Mutating a minibinder against a Sphingomonadaceae AIG2-like protein

The target is a gamma-glutamylcyclotransferase AIG2-like domain-containing protein from Sphingomonadaceae, possibly one domain of it: MTAAFLFVYGTLRSDHAGPVADRLRREGRLIGPATTAGVLYRISDYYPGLVPGGNAKVVGDLYALGDPQSTLAWLDDYEECSPAFPRPWEYRRALIPAAGPQAQVDAWTYIYARDVTSLERIEGGDFLTPR

The starting minibinder has 94 residues: SEKHPITEEDKEEIVETLKEMISLYDNGEAEFEILLALAVKLKEIKDKIADLNEFKDFMLDAFENLINSGEYGSLSDKDAEEVKDDIYDLVMKR

Computed backbone of the complex, before any changes:
């Protein structure tokens, strides 16, 4: 059975103003704030990337998806990791643990799939916190 | 990966794609799936540009020039600003 949860940590977070986040808010049910084990990198001034694992935490939101097949399909296109896009992908979708307000769940997450060696780490793991 | 300064061909493709996006908003035809596909075309150009700020600055300047051309008569000044913010978010954010 496909997991029905999504963890978002960048411009898809519930308090971001924009058409993509707006669509996610309409299609998903916001569970609340969440964290996952990982390191958050500044890919550019405009968006972050998450590498899962380790002792650091990444801050985000957890959604329950009412129609995960439909929502994940357009999210995969948005993240350019659907089958139509040539590899290597910058982001890929993975199922990882997220600690939500009530419980830990396995949640779909768009993780960064390229080299981060030269990228700035976002200390505190919260993209929406000012530098 | 190998990236370039923005070329004249890149600029032409950015302008043509922006025209398509703005026309959809102007005609009341701005559906998410179509806008997303056009935004991906802009992202593919962006991914080849060495200076991401140069790409952003050109795209936003091109948007303003298109709006100021007078060709998009259904868009108020407020609507045009919202369209700019939407395109910016679709192309520059993830």
């Amino acid at each position: 059975m496909t997991a029905a949860f999504l963890f978002v940590y960048g411009t898809l977070r519930s308090d971001h103003a924009g058409p993509v986040a707006d669509r996610l808010r309409r299609e998903g049910r916001l569970i609340g704030p969440a964290t996952t084990a990982g390191v958050l990198y500044r890919i550019s001034d405009y968006y972050p990337g998450l590498v899962p694992g380790g002792n650091a935490k990444v801050v985000g939101d957890l959604y329950a998806l009412g129609d995960p097949q439909s929502t994940l399909a357009w999210l995969d296109d948005y993240e350019e990791c659907s089958p139509a896009f040539p590899r290597p992908w910058e982001y890929r979708r993975a199922l990882i643990p997220a600690a939500g307000p009530q419980a830990q769940v396995d949640a779909w997450t768009y993780i960064y799939a390229r080299d981060v060696t030269s990228l700035e780490r976002i200390e505190g793991g919260d993209f929406l916190t000012p530098r | 990966s190998e990236k370039h300064p923005i070329t004249e061909e890149d600029k032409e493709e950015i302008v043509e794609t922006l025209k398509e996006m703005i026309s959809l908003y102007d005609n009341g035809e701005a559906e998410f799936e179509i806008l997303l596909a056009l935004a991906v075309k802009l992202k593919e150009i962006k991914d080849k540009i060495a200076d991401l700020n140069e790409f952003k600055d050109f795209m936003l300047d091109a948007f303003e020039n298109l709006i100021n051309s007078g060709e998009y008569g259904s868009l108020s000044d407020k609507d045009a600003e919202e369209v700019k913010d939407d395109i910016y978010d679709l192309v520059m954010k993830r």

The target site combines nonpolar surfaces (P19, V20, Y46, W74, Y78, F85) with an acidic cluster (E79, E80, E90). The binder meets it with helices 2, 3 and 4 and its C-terminal tail. All structures and binding effects described here come from prediction rather than experiment.

What does F32Q do in helix 2 of the binder?

It brings a large predicted loss against the start. Binder F32 rests against target V20, R23 and W74, and with glutamine the model finds no reliable pose. A polar amide is probably a poor substitute for a ring on this surface.

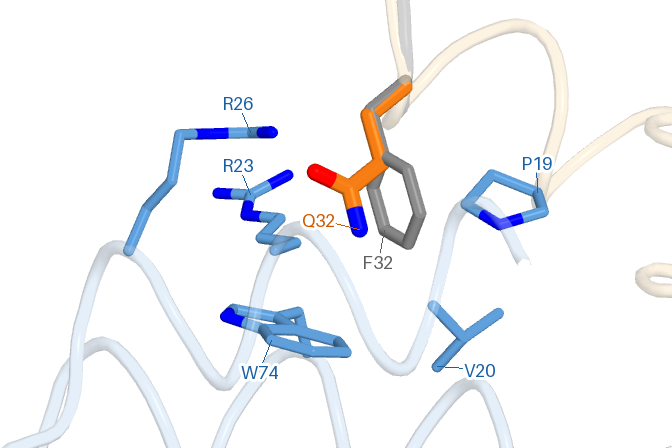
F32Q near target V20, R23 and W74, with the old side chain gray, the new one orange and target residues blue. Only one of the repeated predictions is pictured each time, with dashes for its possible hydrogen bonds; some don't hold up in repeat predictions, and the text doesn't count them.

How does F32W/L90F/M92N/K93Y fare?

It ranks far worse, with no dependable placement. Besides altering F32, it replaces binder L90, M92 and K93, which touch target P19, Y46 and T11 respectively. The larger rings may crowd the interface, but no single mutation can be blamed.

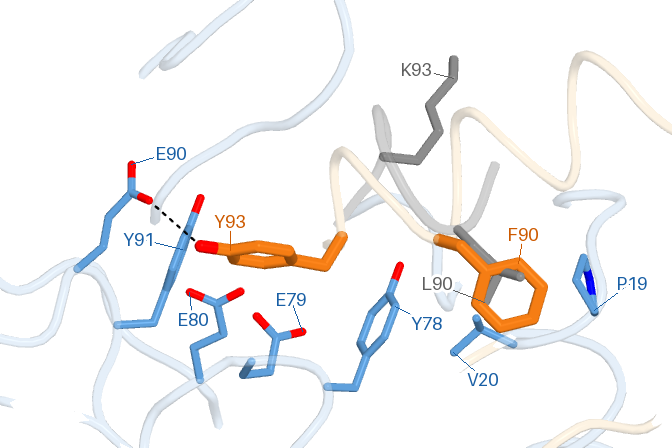
K93Y and L90F with target P19, V20, Y78 and E79.

What comes of F32L/E44W/K46R/D86N?

This set underperforms in silico. Binder L32 keeps target R23 but loses V20 and W74. Binder W44 finds no steady partner, R46 only grazes target E80, and N86 still lies against target P19. The reduced packing at 32 is a plausible cause, though it is not isolated.

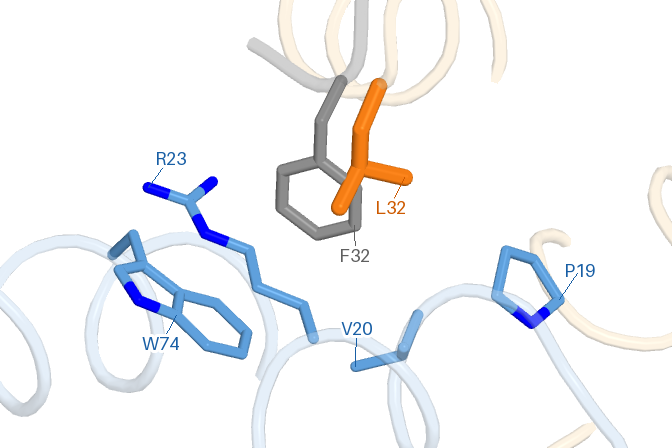
F32L beside target V20, R23 and W74.

What happens with M92Y in helix 4?

The variant is far less likely to bind, by the model, so the start remains the current lead. Binder M92 leans on target Y46, while tyrosine yields no trustworthy complex. Flexible methionine may fit where a rigid ring cannot.

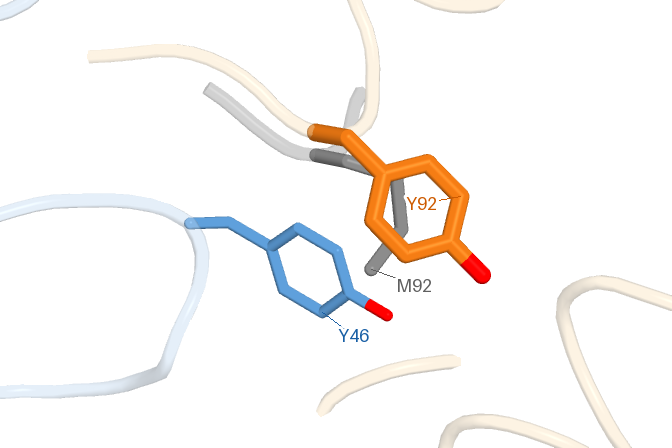
M92Y next to target Y46.

How does the tail respond to R94K?

The mutation is a predicted gain and gives a new lead. Lysine retains the backbone hydrogen bonds to target T11, the packing against Y47 and Y91, and the salt bridge to E90, while its other salt bridge moves from E79 to E80. Both side chains complement this acidic cluster, so the contacts do not clearly explain the gain.

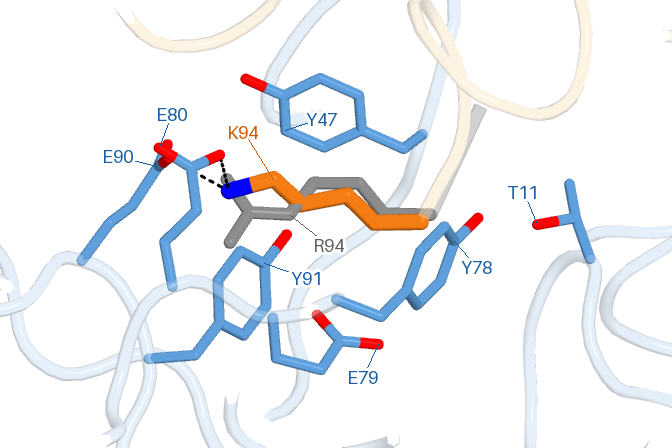
R94K among target T11, E79, E80 and E90.

What follows from adding E33W/E44D/L52F/M92R?

The combination is computed to be strongly unfavorable, and its pose is uncertain. It removes the charge that pairs binder E33 with target R23 and replaces L52 and M92, both partners of target Y46. This round cannot separate those effects.

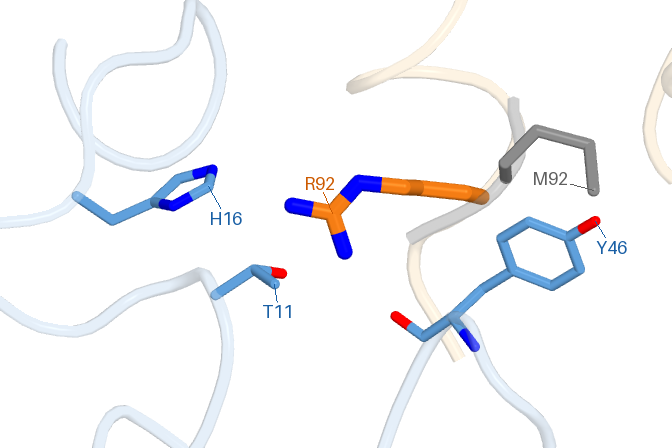
M92R with target T11, H16 and Y46.

What does L52P do in helix 3?

It outperforms the current lead in silico and is carried forward with R94K. Proline gives up leucine's contact with target Y46, as do binder N53 and M92, and the tail loses a hydrogen bond to target T11. Meanwhile binder V40 reaches target D77, and K43 gains a salt bridge to target E80 and packing against F85. The benefit may come indirectly, through a better seated helix 2.

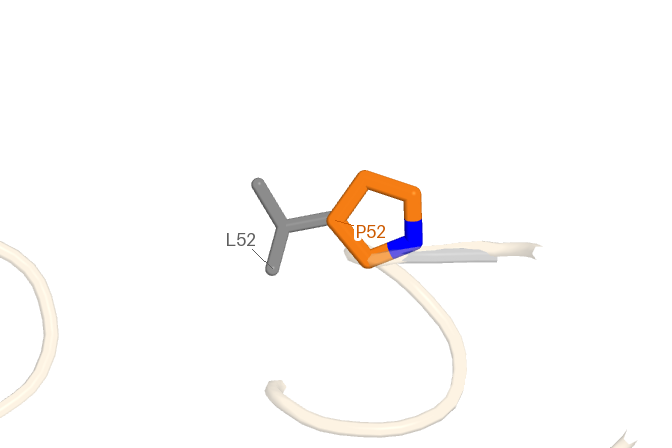
L52P, with no target residue near enough to draw.

How does D89V compare?

It ranks far worse. Binder D89 sits against target P19, and the valine variant has no credible docking. Valine branches close to the backbone and is a weak helix former, so it may disturb helix 4. Losing a polar group could also matter.

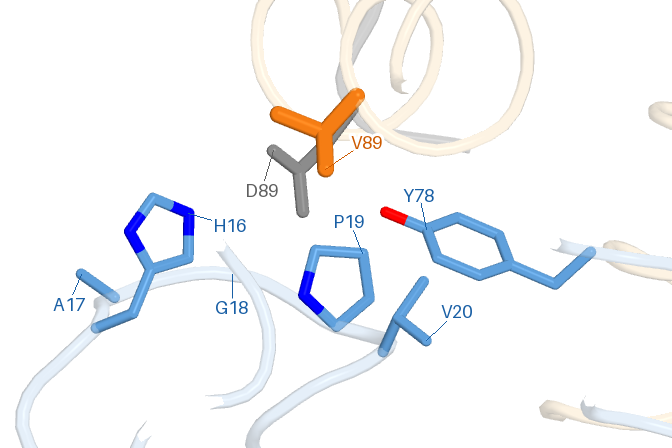
D89V near target H16, P19 and V20.

And D89P, at the same position?

This too is a large predicted loss, with no reliable pose. Proline lacks the backbone amide hydrogen that a helix uses. Like valine, it also removes the carboxylate that hydrogen-bonds to target H16 in the starting model, so either explanation remains possible.

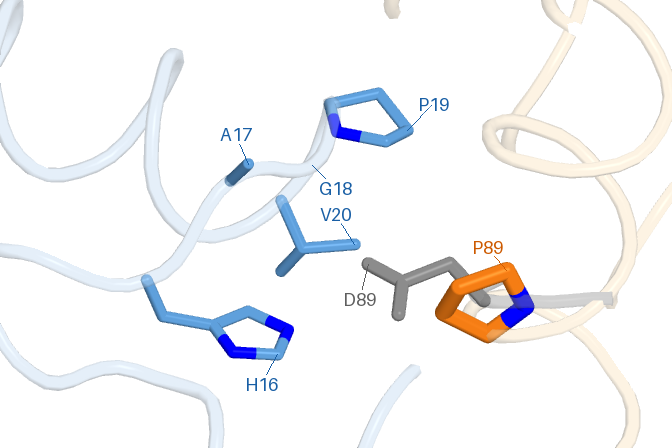
D89P near target H16, G18 and P19.

What is the effect of Y88F?

The ranking is about the same, and the lead keeps tyrosine. Binder Y88 only brushes target Y46, while phenylalanine packs against it. The hydroxyl appears dispensable, and the closer contact brings no evident advantage.

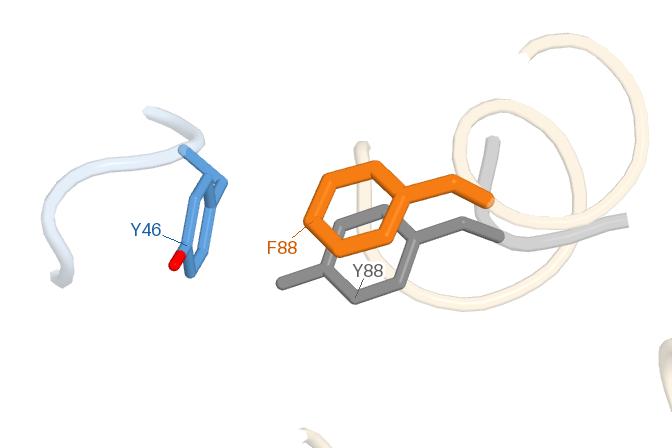
Y88F beside target Y46.

How does helix 2 take K43N?

The variant underperforms badly in silico. Binder K43 hydrogen-bonds to the backbone of target Y78, lies along Y78 and F85, and pairs with E80. Asparagine, which gives no dependable complex, probably lacks both the reach and the charge for these roles.

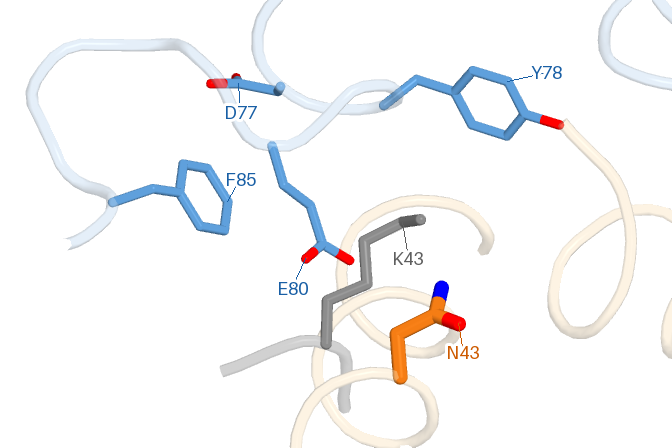
K43N with target Y78, E80 and F85.

What about F32I?

It is computed to be strongly unfavorable, and the binder's placement is unresolved. Isoleucine is nonpolar, so hydrophobicity alone seems insufficient against target V20, R23 and W74. Together with the earlier variants at 32, this suggests a preference for phenylalanine's size and flat shape.

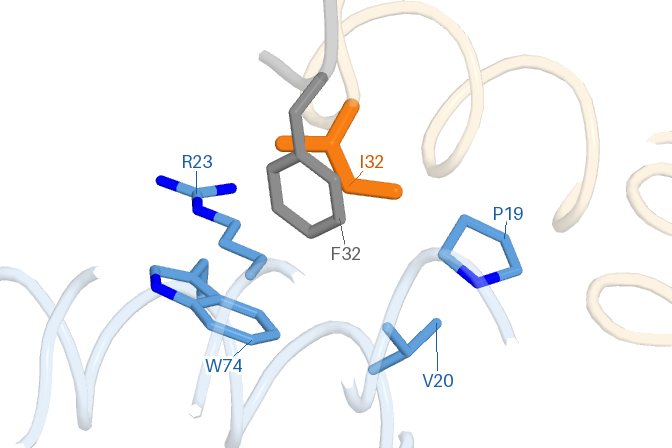
F32I facing target V20, R23 and W74.

Where does E44S rank?

It comes out about level and is not kept. Binder E44 skims target A84 and F85, while serine has no steady contact. Binder N53 and M92 regain target Y46 as V40 and K43 lose some contacts, changes that may offset each other.

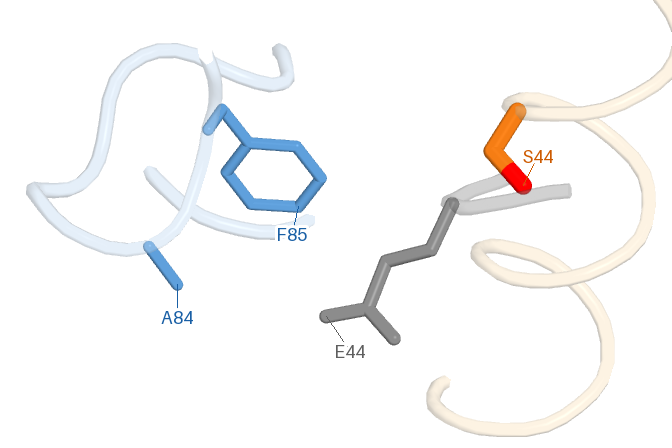
E44S near target A84 and F85.

What does D47Q change?

It ranks better and joins L52P and R94K in the current lead. Binder D47 holds a negative charge close to target E80. Neutral, longer glutamine hydrogen-bonds to that glutamate and rests on target F85, which binder E44 now also packs against. Turning repulsion into a hydrogen bond probably accounts for the predicted gain.

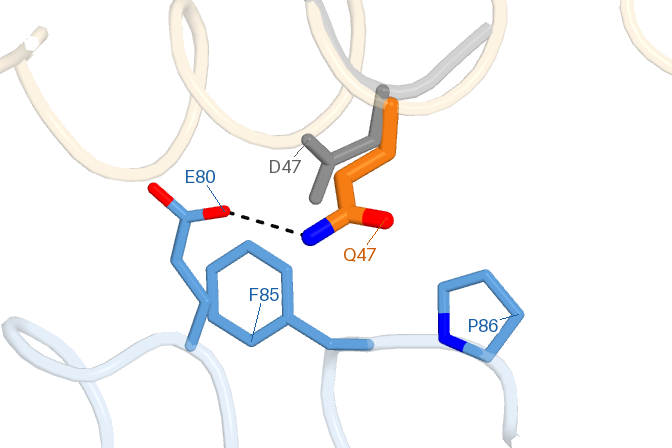
D47Q with target E80, F85 and P86.

What happens when K94R restores arginine?

The prediction is essentially unchanged, so lysine stays. Arginine adds hydrogen bonds to target T11, Y78 and E79 and a salt bridge to E79, yet the richer network does not lift the ranking. Lysine's earlier edge apparently depends on the surrounding sequence.

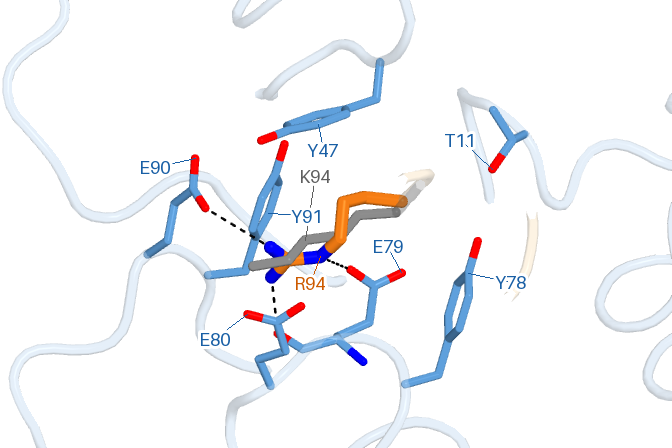
K94R among target T11, Y78, E79, E80 and E90.

How does K19E/P52L/K93L/K94R perform?

It is more likely to bind, by the model, and becomes the current lead. Binder L52 returns to target Y46, as do N53 and M92. Binder L93 keeps lysine's contact with target T11 and its backbone hydrogen bond to Y78, and also reaches Y46. Binder R94 holds the salt bridges to target E80 and E90, while position 19 has no steady contact before or after. Fuller packing around target Y46 may be the reason, but no mutation can take the credit alone.

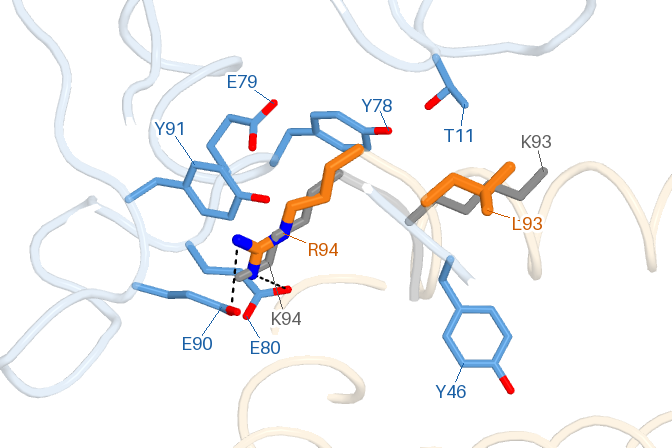
K94R and K93L with target T11, Y46, E80 and E90.

What does Q47K do beside the acidic cluster?

It produces a large predicted loss, and glutamine stays. Lysine forms a salt bridge with target E80 but gives up F85. Binder E44 now sits near the like-charged target E80, and binder L36 and V40 lose target W74 and D77 respectively. The new charge pair seems not to repay a poorer fit along helix 2.

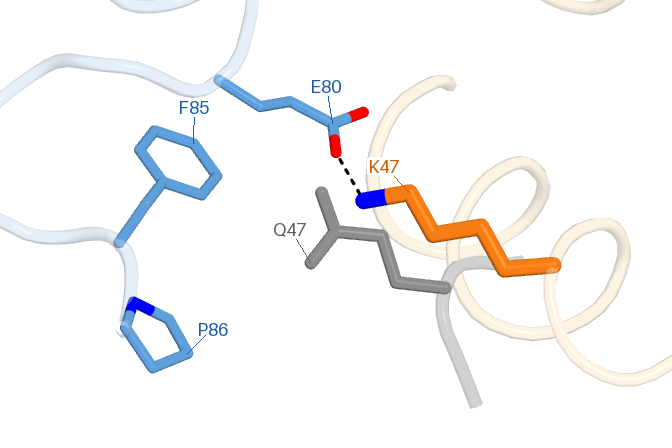
Q47K with target E80, F85 and P86.

The best design carries K19E/D47Q/K93L relative to the start, ranks far better than it and has a confidently predicted interface: SEKHPITEEDKEEIVETLEEMISLYDNGEAEFEILLALAVKLKEIKQKIADLNEFKDFMLDAFENLINSGEYGSLSDKDAEEVKDDIYDLVMLR

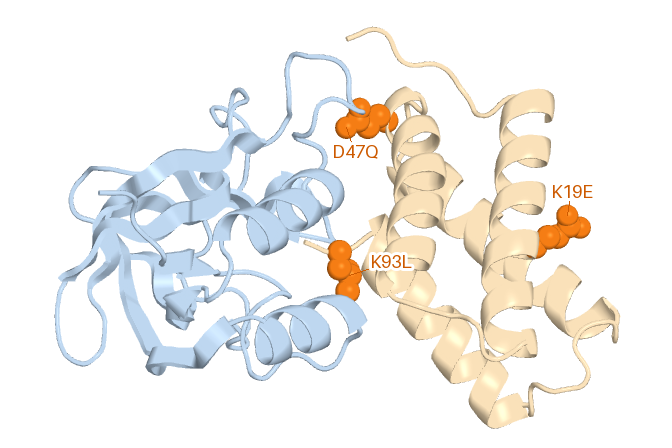
The whole final complex, with the target pale blue, the binder pale orange and side chains that differ from the start as orange spheres.

What does this target want from a binder?

The predictions favor phenylalanine at binder position 32, against target V20, R23 and W74. Near target E80 and F85 they favor a long, positive lysine at 43 and a neutral, hydrogen-bonding glutamine at 47. Aspartate suits 89, beside target H16 and P19, and either lysine or arginine at 94 serves the acidic cluster. In the best model, binder L52, Y88, M92 and L93 gather around target Y46, although proline at 52 and phenylalanine at 88 are acceptable in earlier backgrounds.

They argue against glutamine or isoleucine at 32, a short neutral side chain at 43, aspartate or lysine at 47, poor helix formers at 89, and tyrosine at 92. An added salt bridge is best judged together with the packing it displaces.